# Editing a minibinder against a bacterial S4 domain

The target is a bacterial RNA-binding S4 domain-containing protein, or possibly one domain of it.

Target sequence: MRDVEVVKVPVELYKILKFEGLVSSGAEAKAVIAEGQVKVNGEVEIQKRKKIIPNDIVEFGAEKLRIVLP

Its site spans helices and loops, taking in much of Lys8 to Phe19, Ser24 to Lys30, and Lys48 to Lys51.

The 82-residue starting binder: MVEEAKRLIEAIENGAGKETMRRLLKVLKEIVKRYGDDPFFRPTLEEIRFGASLVFDKFPDDLKKEADEVLDVMDGYLGYDN

All structures and outcomes here are computed, with no binding measurements behind them. Each variant edits the baseline, the best binder so far, and only improvements carry forward.

## Alanine in place of Leu71, glutamate in place of Asp72

Problem: Leu71 rests against target Arg49, while Asp72 forms salt bridges with target Lys30, Lys48 and Arg49. These edits would impair recognition. True?

Solution: True, predicted recognition is greatly impaired. No reliable pose emerges, and neither edit can be blamed alone.

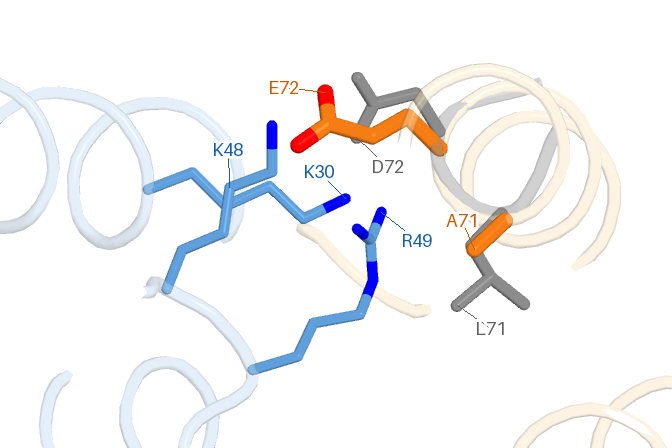
Alanine in place of Leu71 and glutamate in place of Asp72, overlaid on the baseline pose, with old side chains gray, new ones orange, and target Lys30, Lys48 and Arg49 blue. Each close-up shows one of several predicted models, with close polar atoms joined by dashes; the description keeps to bonds found in a majority of the models.

## Glutamine in place of Asp68

Problem: Asp68 pairs with target Lys48 and Arg49. Briefly, what does glutamine do to binding?

Solution: It severely impairs predicted binding, leaving the binder's placement uncertain. A neutral amide probably cannot replace those salt bridges.

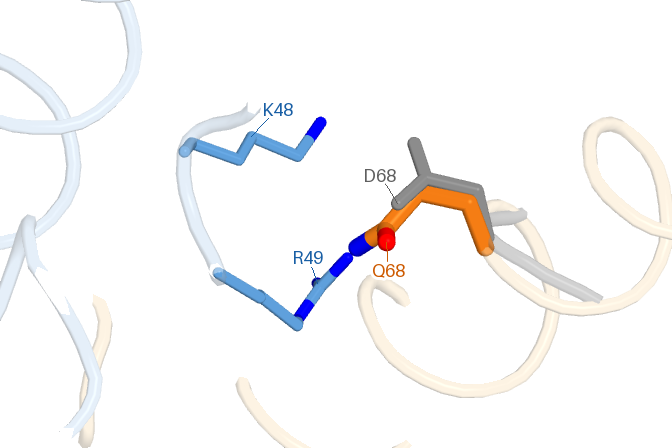
Glutamine in place of Asp68, overlaid on the baseline pose beside target Lys48 and Arg49.

## Tryptophan in place of Ser53

Problem: Ser53 has a backbone hydrogen bond with target Lys51. With tryptophan, does binding go down?

Solution: No, predicted binding rises sharply, and this becomes the baseline. Trp53 lies against target Pro10, Val11, Glu12, Arg49 and Lys51 and hydrogen-bonds to that arginine's backbone. Binder Leu54 gains a backbone hydrogen bond with target Lys51. The broad ring likely covers surface that serine cannot reach.

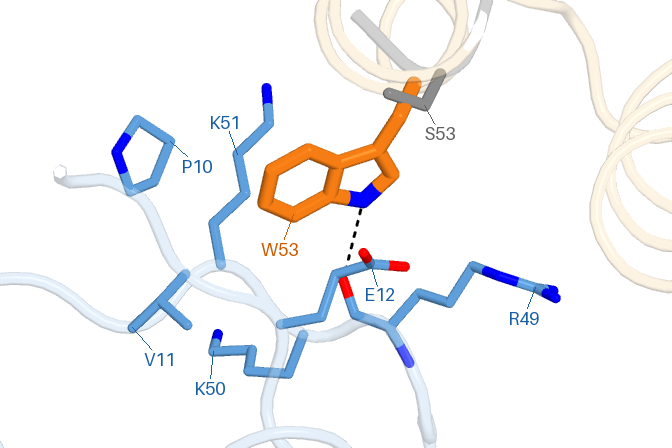
Tryptophan in place of Ser53, with target Pro10 to Glu12 and Arg49 to Lys51.

## Isoleucine in place of Leu54

Problem: Leu54 touches target Pro10, besides its backbone bond with target Lys51. Isoleucine would impair recognition. True?

Solution: Not true; modelled recognition stays about steady. Both contacts persist, plausibly because isoleucine offers similar hydrophobic bulk.

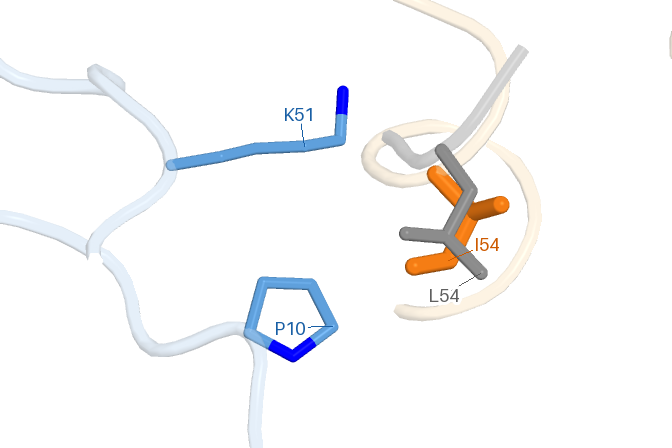
Isoleucine in place of Leu54, with target Pro10 and Lys51.

## Lysine in place of Tyr80

Problem: Tyr80, in the binder's terminal loop, leans on target Lys15. How does lysine affect binding?

Solution: It greatly impairs predicted binding. Lys80 sits near target Lys15, suggesting charge repulsion, and binder Arg49 loses a hydrogen bond to target Tyr14.

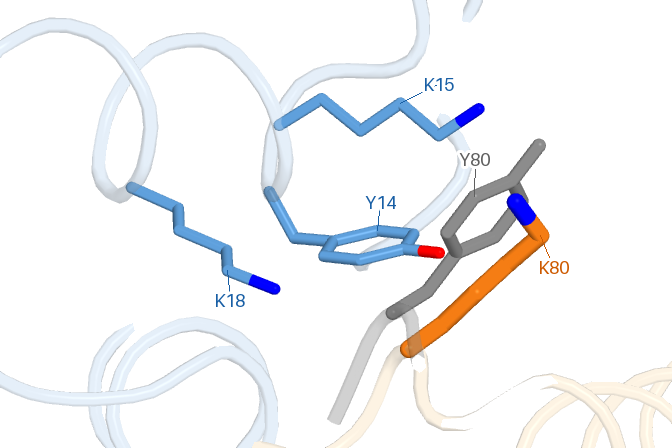
Lysine in place of Tyr80, with target Tyr14, Lys15 and Lys18.

## Asparagine in place of Asp81

Problem: Asp81 bonds backbone to backbone with target Gly26 and Ala27 and salt-bridges target Lys30. With asparagine, does binding fall?

Solution: No, predicted binding stays roughly level. The backbone bonds survive, and a hydrogen bond to target Lys30 apparently substitutes for the salt bridge.

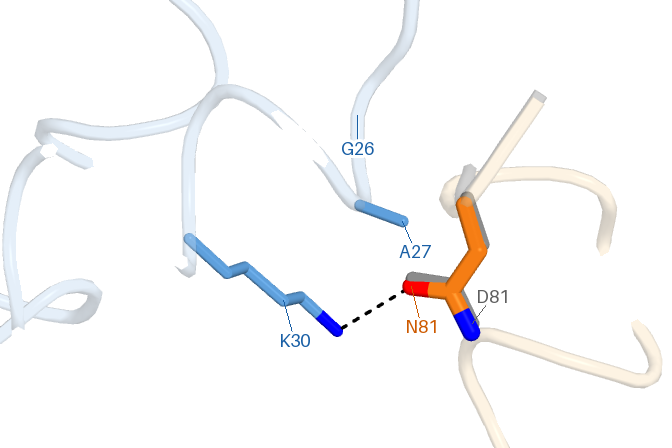
Asparagine in place of Asp81, with target Gly26, Ala27 and Lys30.

## Tyrosine in place of Phe50

Problem: Phe50, in the binder's third helix, contacts target Lys8. Tyrosine would impair recognition. True?

Solution: Not true; predicted recognition improves, and Tyr50 joins Trp53 in the baseline. It keeps the contact and hydrogen-bonds to target Pro10's backbone, so the added hydroxyl probably helps. Binder Phe56 now meets target Arg49, while binder Asp57 loses packing against target Lys51.

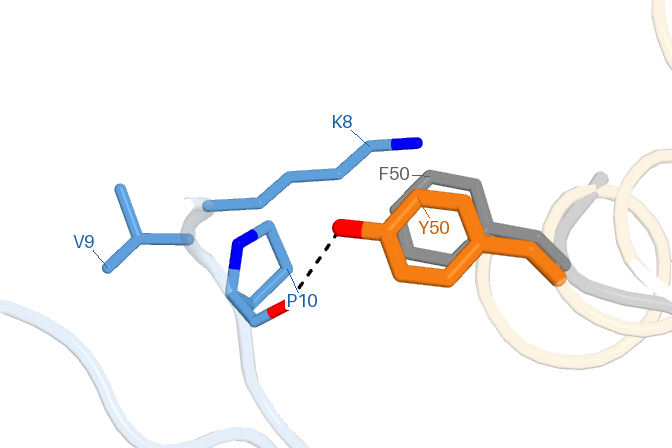
Tyrosine in place of Phe50, with target Lys8, Val9 and Pro10.

## Glutamine in place of Asp68, tyrosine in place of Asn82

Problem: Asp68 pairs with target Lys48 and Arg49; Asn82 makes backbone hydrogen bonds with target Lys18 and Gly26. What do these edits do to binding?

Solution: They impair predicted binding. Gln68 retains only a hydrogen bond to target Arg49, Tyr82 scarcely reaches the target, and binder Asp72 loses its bridge to target Lys30. Either edit may contribute.

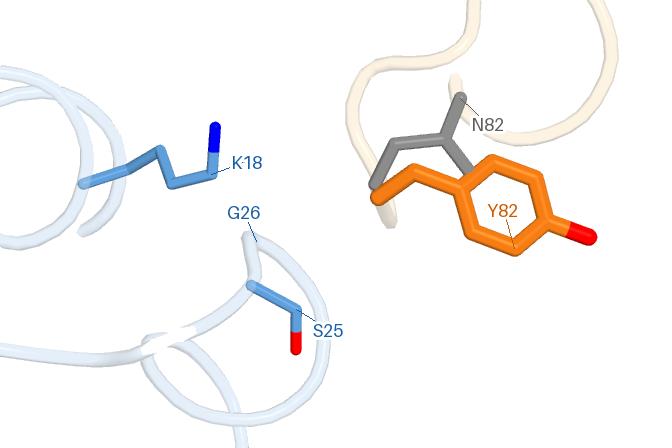
Tyrosine in place of Asn82, with target Lys18, Ser25 and Gly26.

## Methionine in place of Tyr80

Problem: Tyr80 now touches target Tyr14 and Lys15, with a backbone hydrogen bond to target Lys18. With methionine, does binding drop?

Solution: No, computed binding stays about level. Met80 trades that bond for contact with target Phe19, perhaps an even exchange.

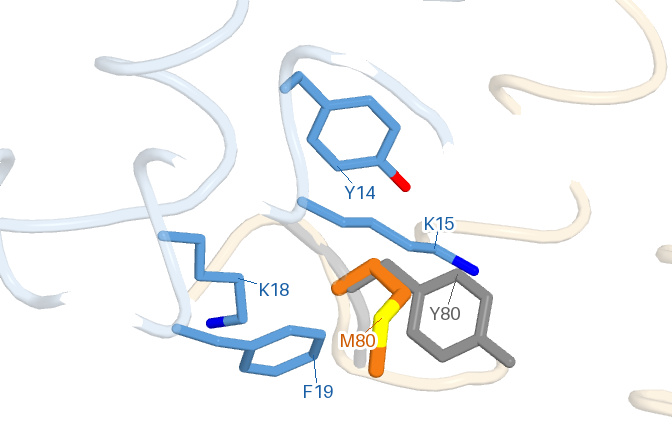
Methionine in place of Tyr80, with target Tyr14, Lys15, Lys18 and Phe19.

## Glutamate in place of Asp81

Problem: Asp81 holds target Gly26, Ala27 and Lys30. A longer acid would impair recognition. True?

Solution: True, predicted recognition suffers. Glu81 keeps these interactions, so its own contacts do not explain the decline, though binder Gly79 loses a backbone bond with target Lys18.

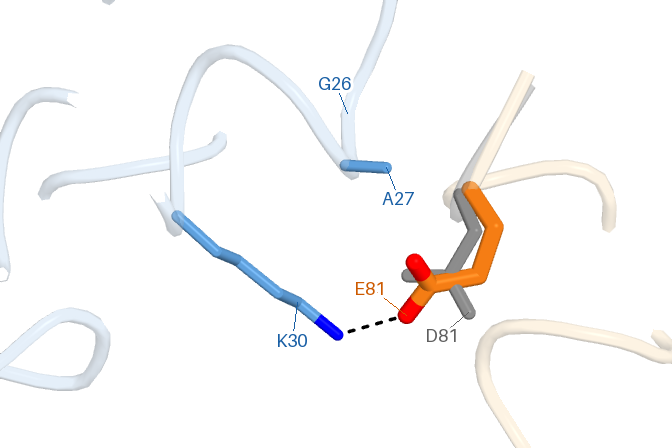
Glutamate in place of Asp81, with target Gly26, Ala27 and Lys30.

## Leucine in place of Asp72

Problem: From the fourth helix, Asp72 bridges target Lys30, Lys48 and Arg49. In short, leucine's effect on binding?

Solution: It weakens predicted binding. Leu72 only grazes those residues, and the lost charge pairing is the likely cost.

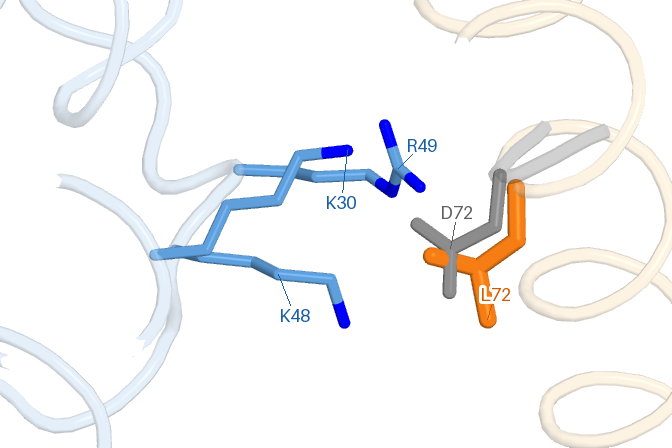
Leucine in place of Asp72, with target Lys30, Lys48 and Arg49.

## Proline in place of Asp81

Problem: Asp81 engages target Lys30 and the backbone of target Gly26 and Ala27. With proline, does binding go down?

Solution: Yes, predicted binding falls steeply. Pro81 merely brushes target Gly26, and binder Gly79 and Asn82 lose their backbone bonds to the target. Proline, rigid and lacking an amide hydrogen, probably distorts the loop.

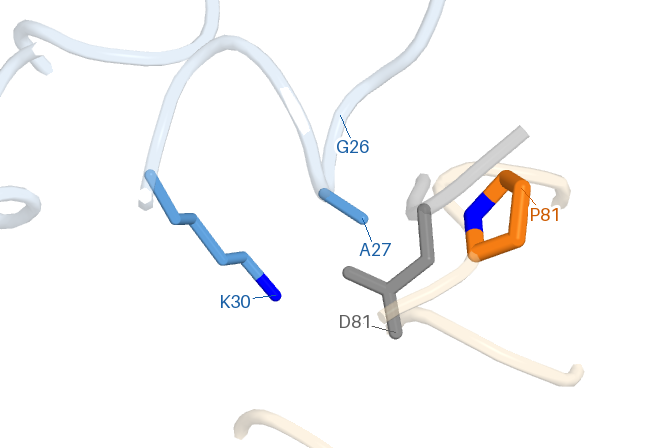
Proline in place of Asp81, with target Gly26, Ala27 and Lys30.

## Serine in place of Trp53

Problem: Trp53 spans target Pro10 to Glu12, Arg49 and Lys51. Restoring serine would impair recognition. True?

Solution: True, modelled recognition is much poorer. Ser53 has only a backbone bond with target Lys51, and binder Tyr50, Leu54 and Phe56 each lose a contact, suggesting that tryptophan also seats its neighbours.

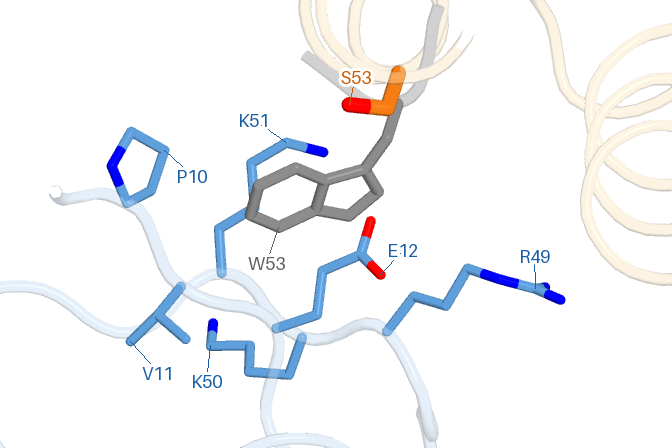
Serine in place of Trp53, with target Pro10 to Glu12 and Arg49 to Lys51.

## Serine in place of Tyr80

Problem: Tyr80 contacts target Tyr14, Lys15 and Lys18. What does serine do to binding?

Solution: It has little predicted effect. Ser80 keeps just the backbone bond with target Lys18, so the ring appears dispensable.

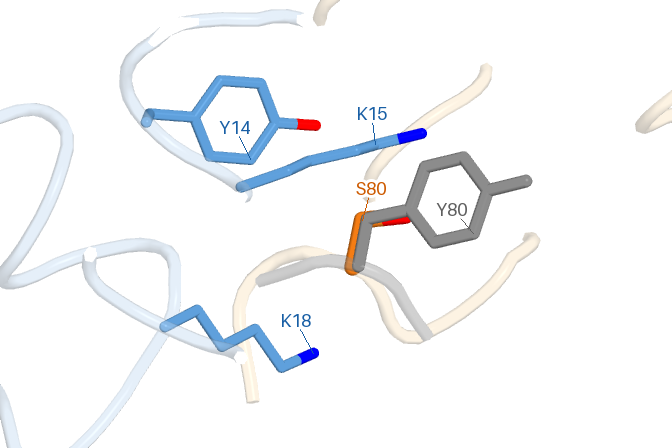
Serine in place of Tyr80, with target Tyr14, Lys15 and Lys18.

## Asparagine in place of Asp75

Problem: Asp75, near target Glu12, hydrogen-bonds to target Tyr14 and bridges target Lys30 and Arg49. With asparagine, does binding fall?

Solution: Yes, predicted binding plunges, with no dependable pose. Asparagine is similar in size, so the charge probably matters.

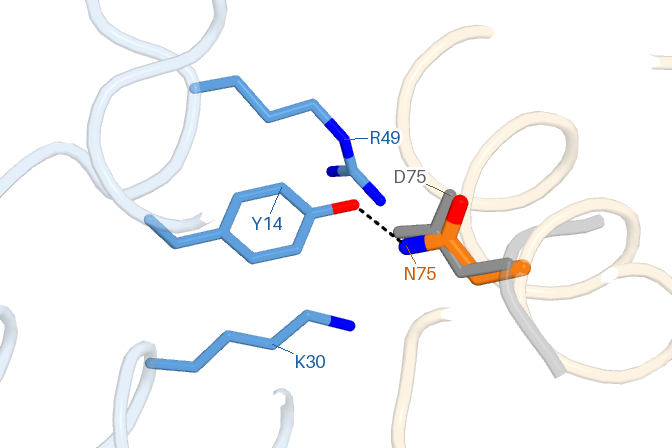
Asparagine in place of Asp75, overlaid on the baseline pose beside target Tyr14, Lys30 and Arg49.

## Alanine in place of Leu54

Problem: Leu54 meets target Pro10 and Lys51. Alanine would impair recognition. True?

Solution: True, computed recognition declines. The backbone bond with target Lys51 remains, but alanine seems too short to reach target Pro10 as leucine and isoleucine do.

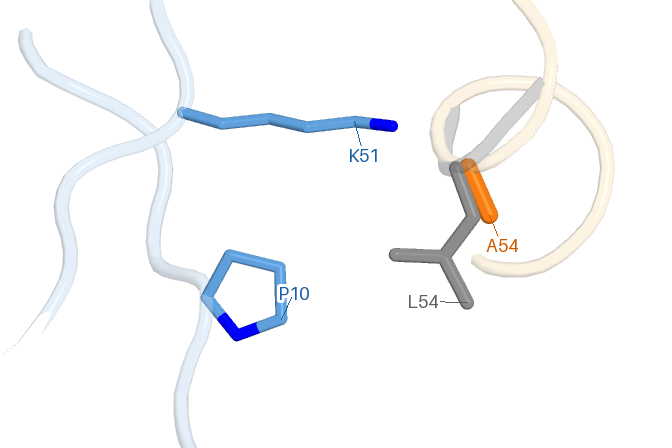
Alanine in place of Leu54, with target Pro10 and Lys51.

## Serine in place of Asn82

Problem: Asn82 hydrogen-bonds with target Lys18 and Gly26. Briefly, serine's effect on binding?

Solution: Essentially none is predicted. Both bonds persist, presumably because they use the backbone.

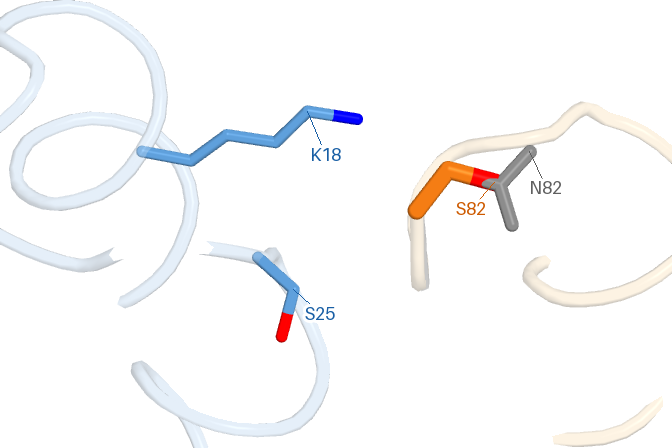
Serine in place of Asn82, with target Lys18 and Ser25.

## Valine in place of Asp75

Problem: Asp75 links target Tyr14, Lys30 and Arg49. With valine, does binding drop?

Solution: Yes, predicted binding drops sharply. Val75 hardly contacts these residues. As with asparagine, the missing carboxylate is the likely cause.

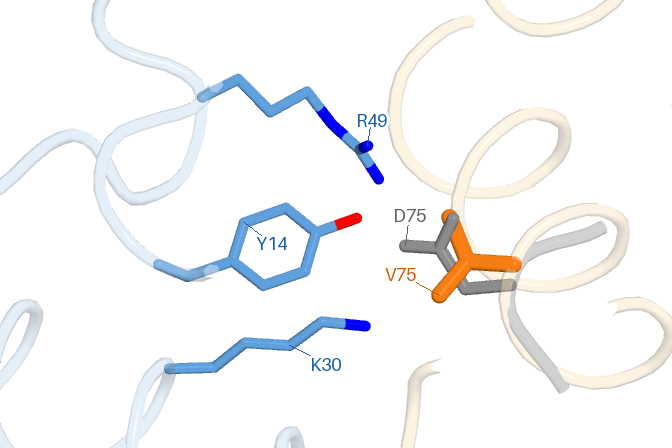
Valine in place of Asp75, with target Tyr14, Lys30 and Arg49.

## Histidine in place of Arg49, methionine in place of Tyr80

Problem: The binder's own Arg49 pairs with target Glu12 but lies near the positive target Lys15 and Arg49. Tyr80 contacts target Tyr14, Lys15 and Lys18. What do these edits do to binding?

Solution: They improve predicted binding, and both are kept. His49 makes little contact, while Met80 nestles against target Tyr14, Lys15 and Phe19. Binder Tyr50 gains a bond to target Val9's backbone, though some backbone bonds elsewhere disappear. Methionine alone changes little, so histidine may help by easing repulsion, alone or together with Met80.

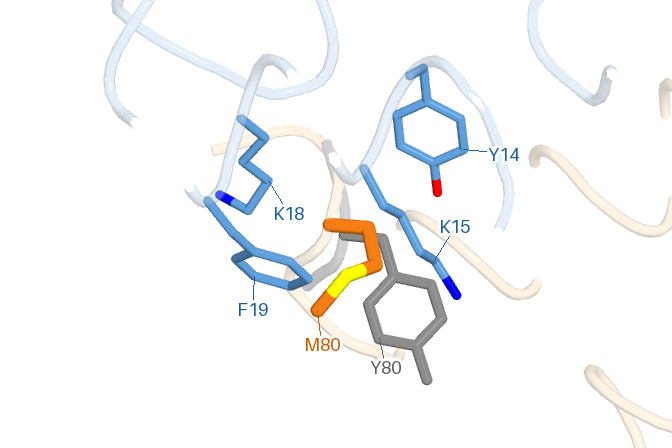
Methionine in place of Tyr80, with target Tyr14, Lys15, Lys18 and Phe19.

## What this target wants

The best design carries His49, Tyr50, Trp53 and Met80. Its modelled interface is confident, and its predicted binding is far better than the starting binder's.

Final sequence: MVEEAKRLIEAIENGAGKETMRRLLKVLKEIVKRYGDDPFFRPTLEEIHYGAWLVFDKFPDDLKKEADEVLDVMDGYLGMDN

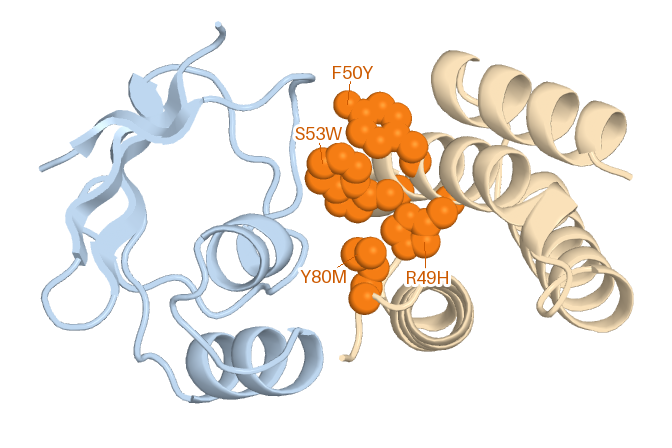
The final complex, with the target pale blue, the binder pale orange and changed side chains as orange spheres.

On the binder's third helix, the predictions favor tryptophan at 53, tyrosine at 50 and a bulky aliphatic residue at 54, all gathered around target Pro10. On the fourth, they favor aspartates at 68, 72 and 75, facing target Lys30, Lys48 and Arg49.

The binder's terminal loop appears to rely largely on its backbone, accepting tyrosine, methionine or serine at 80, aspartate or asparagine at 81, and asparagine or serine at 82. The predictions argue against neutralizing those helix aspartates, shrinking 53 or 54, placing proline or glutamate at 81, and putting positive charge at binder position 80 or, less certainly, 49.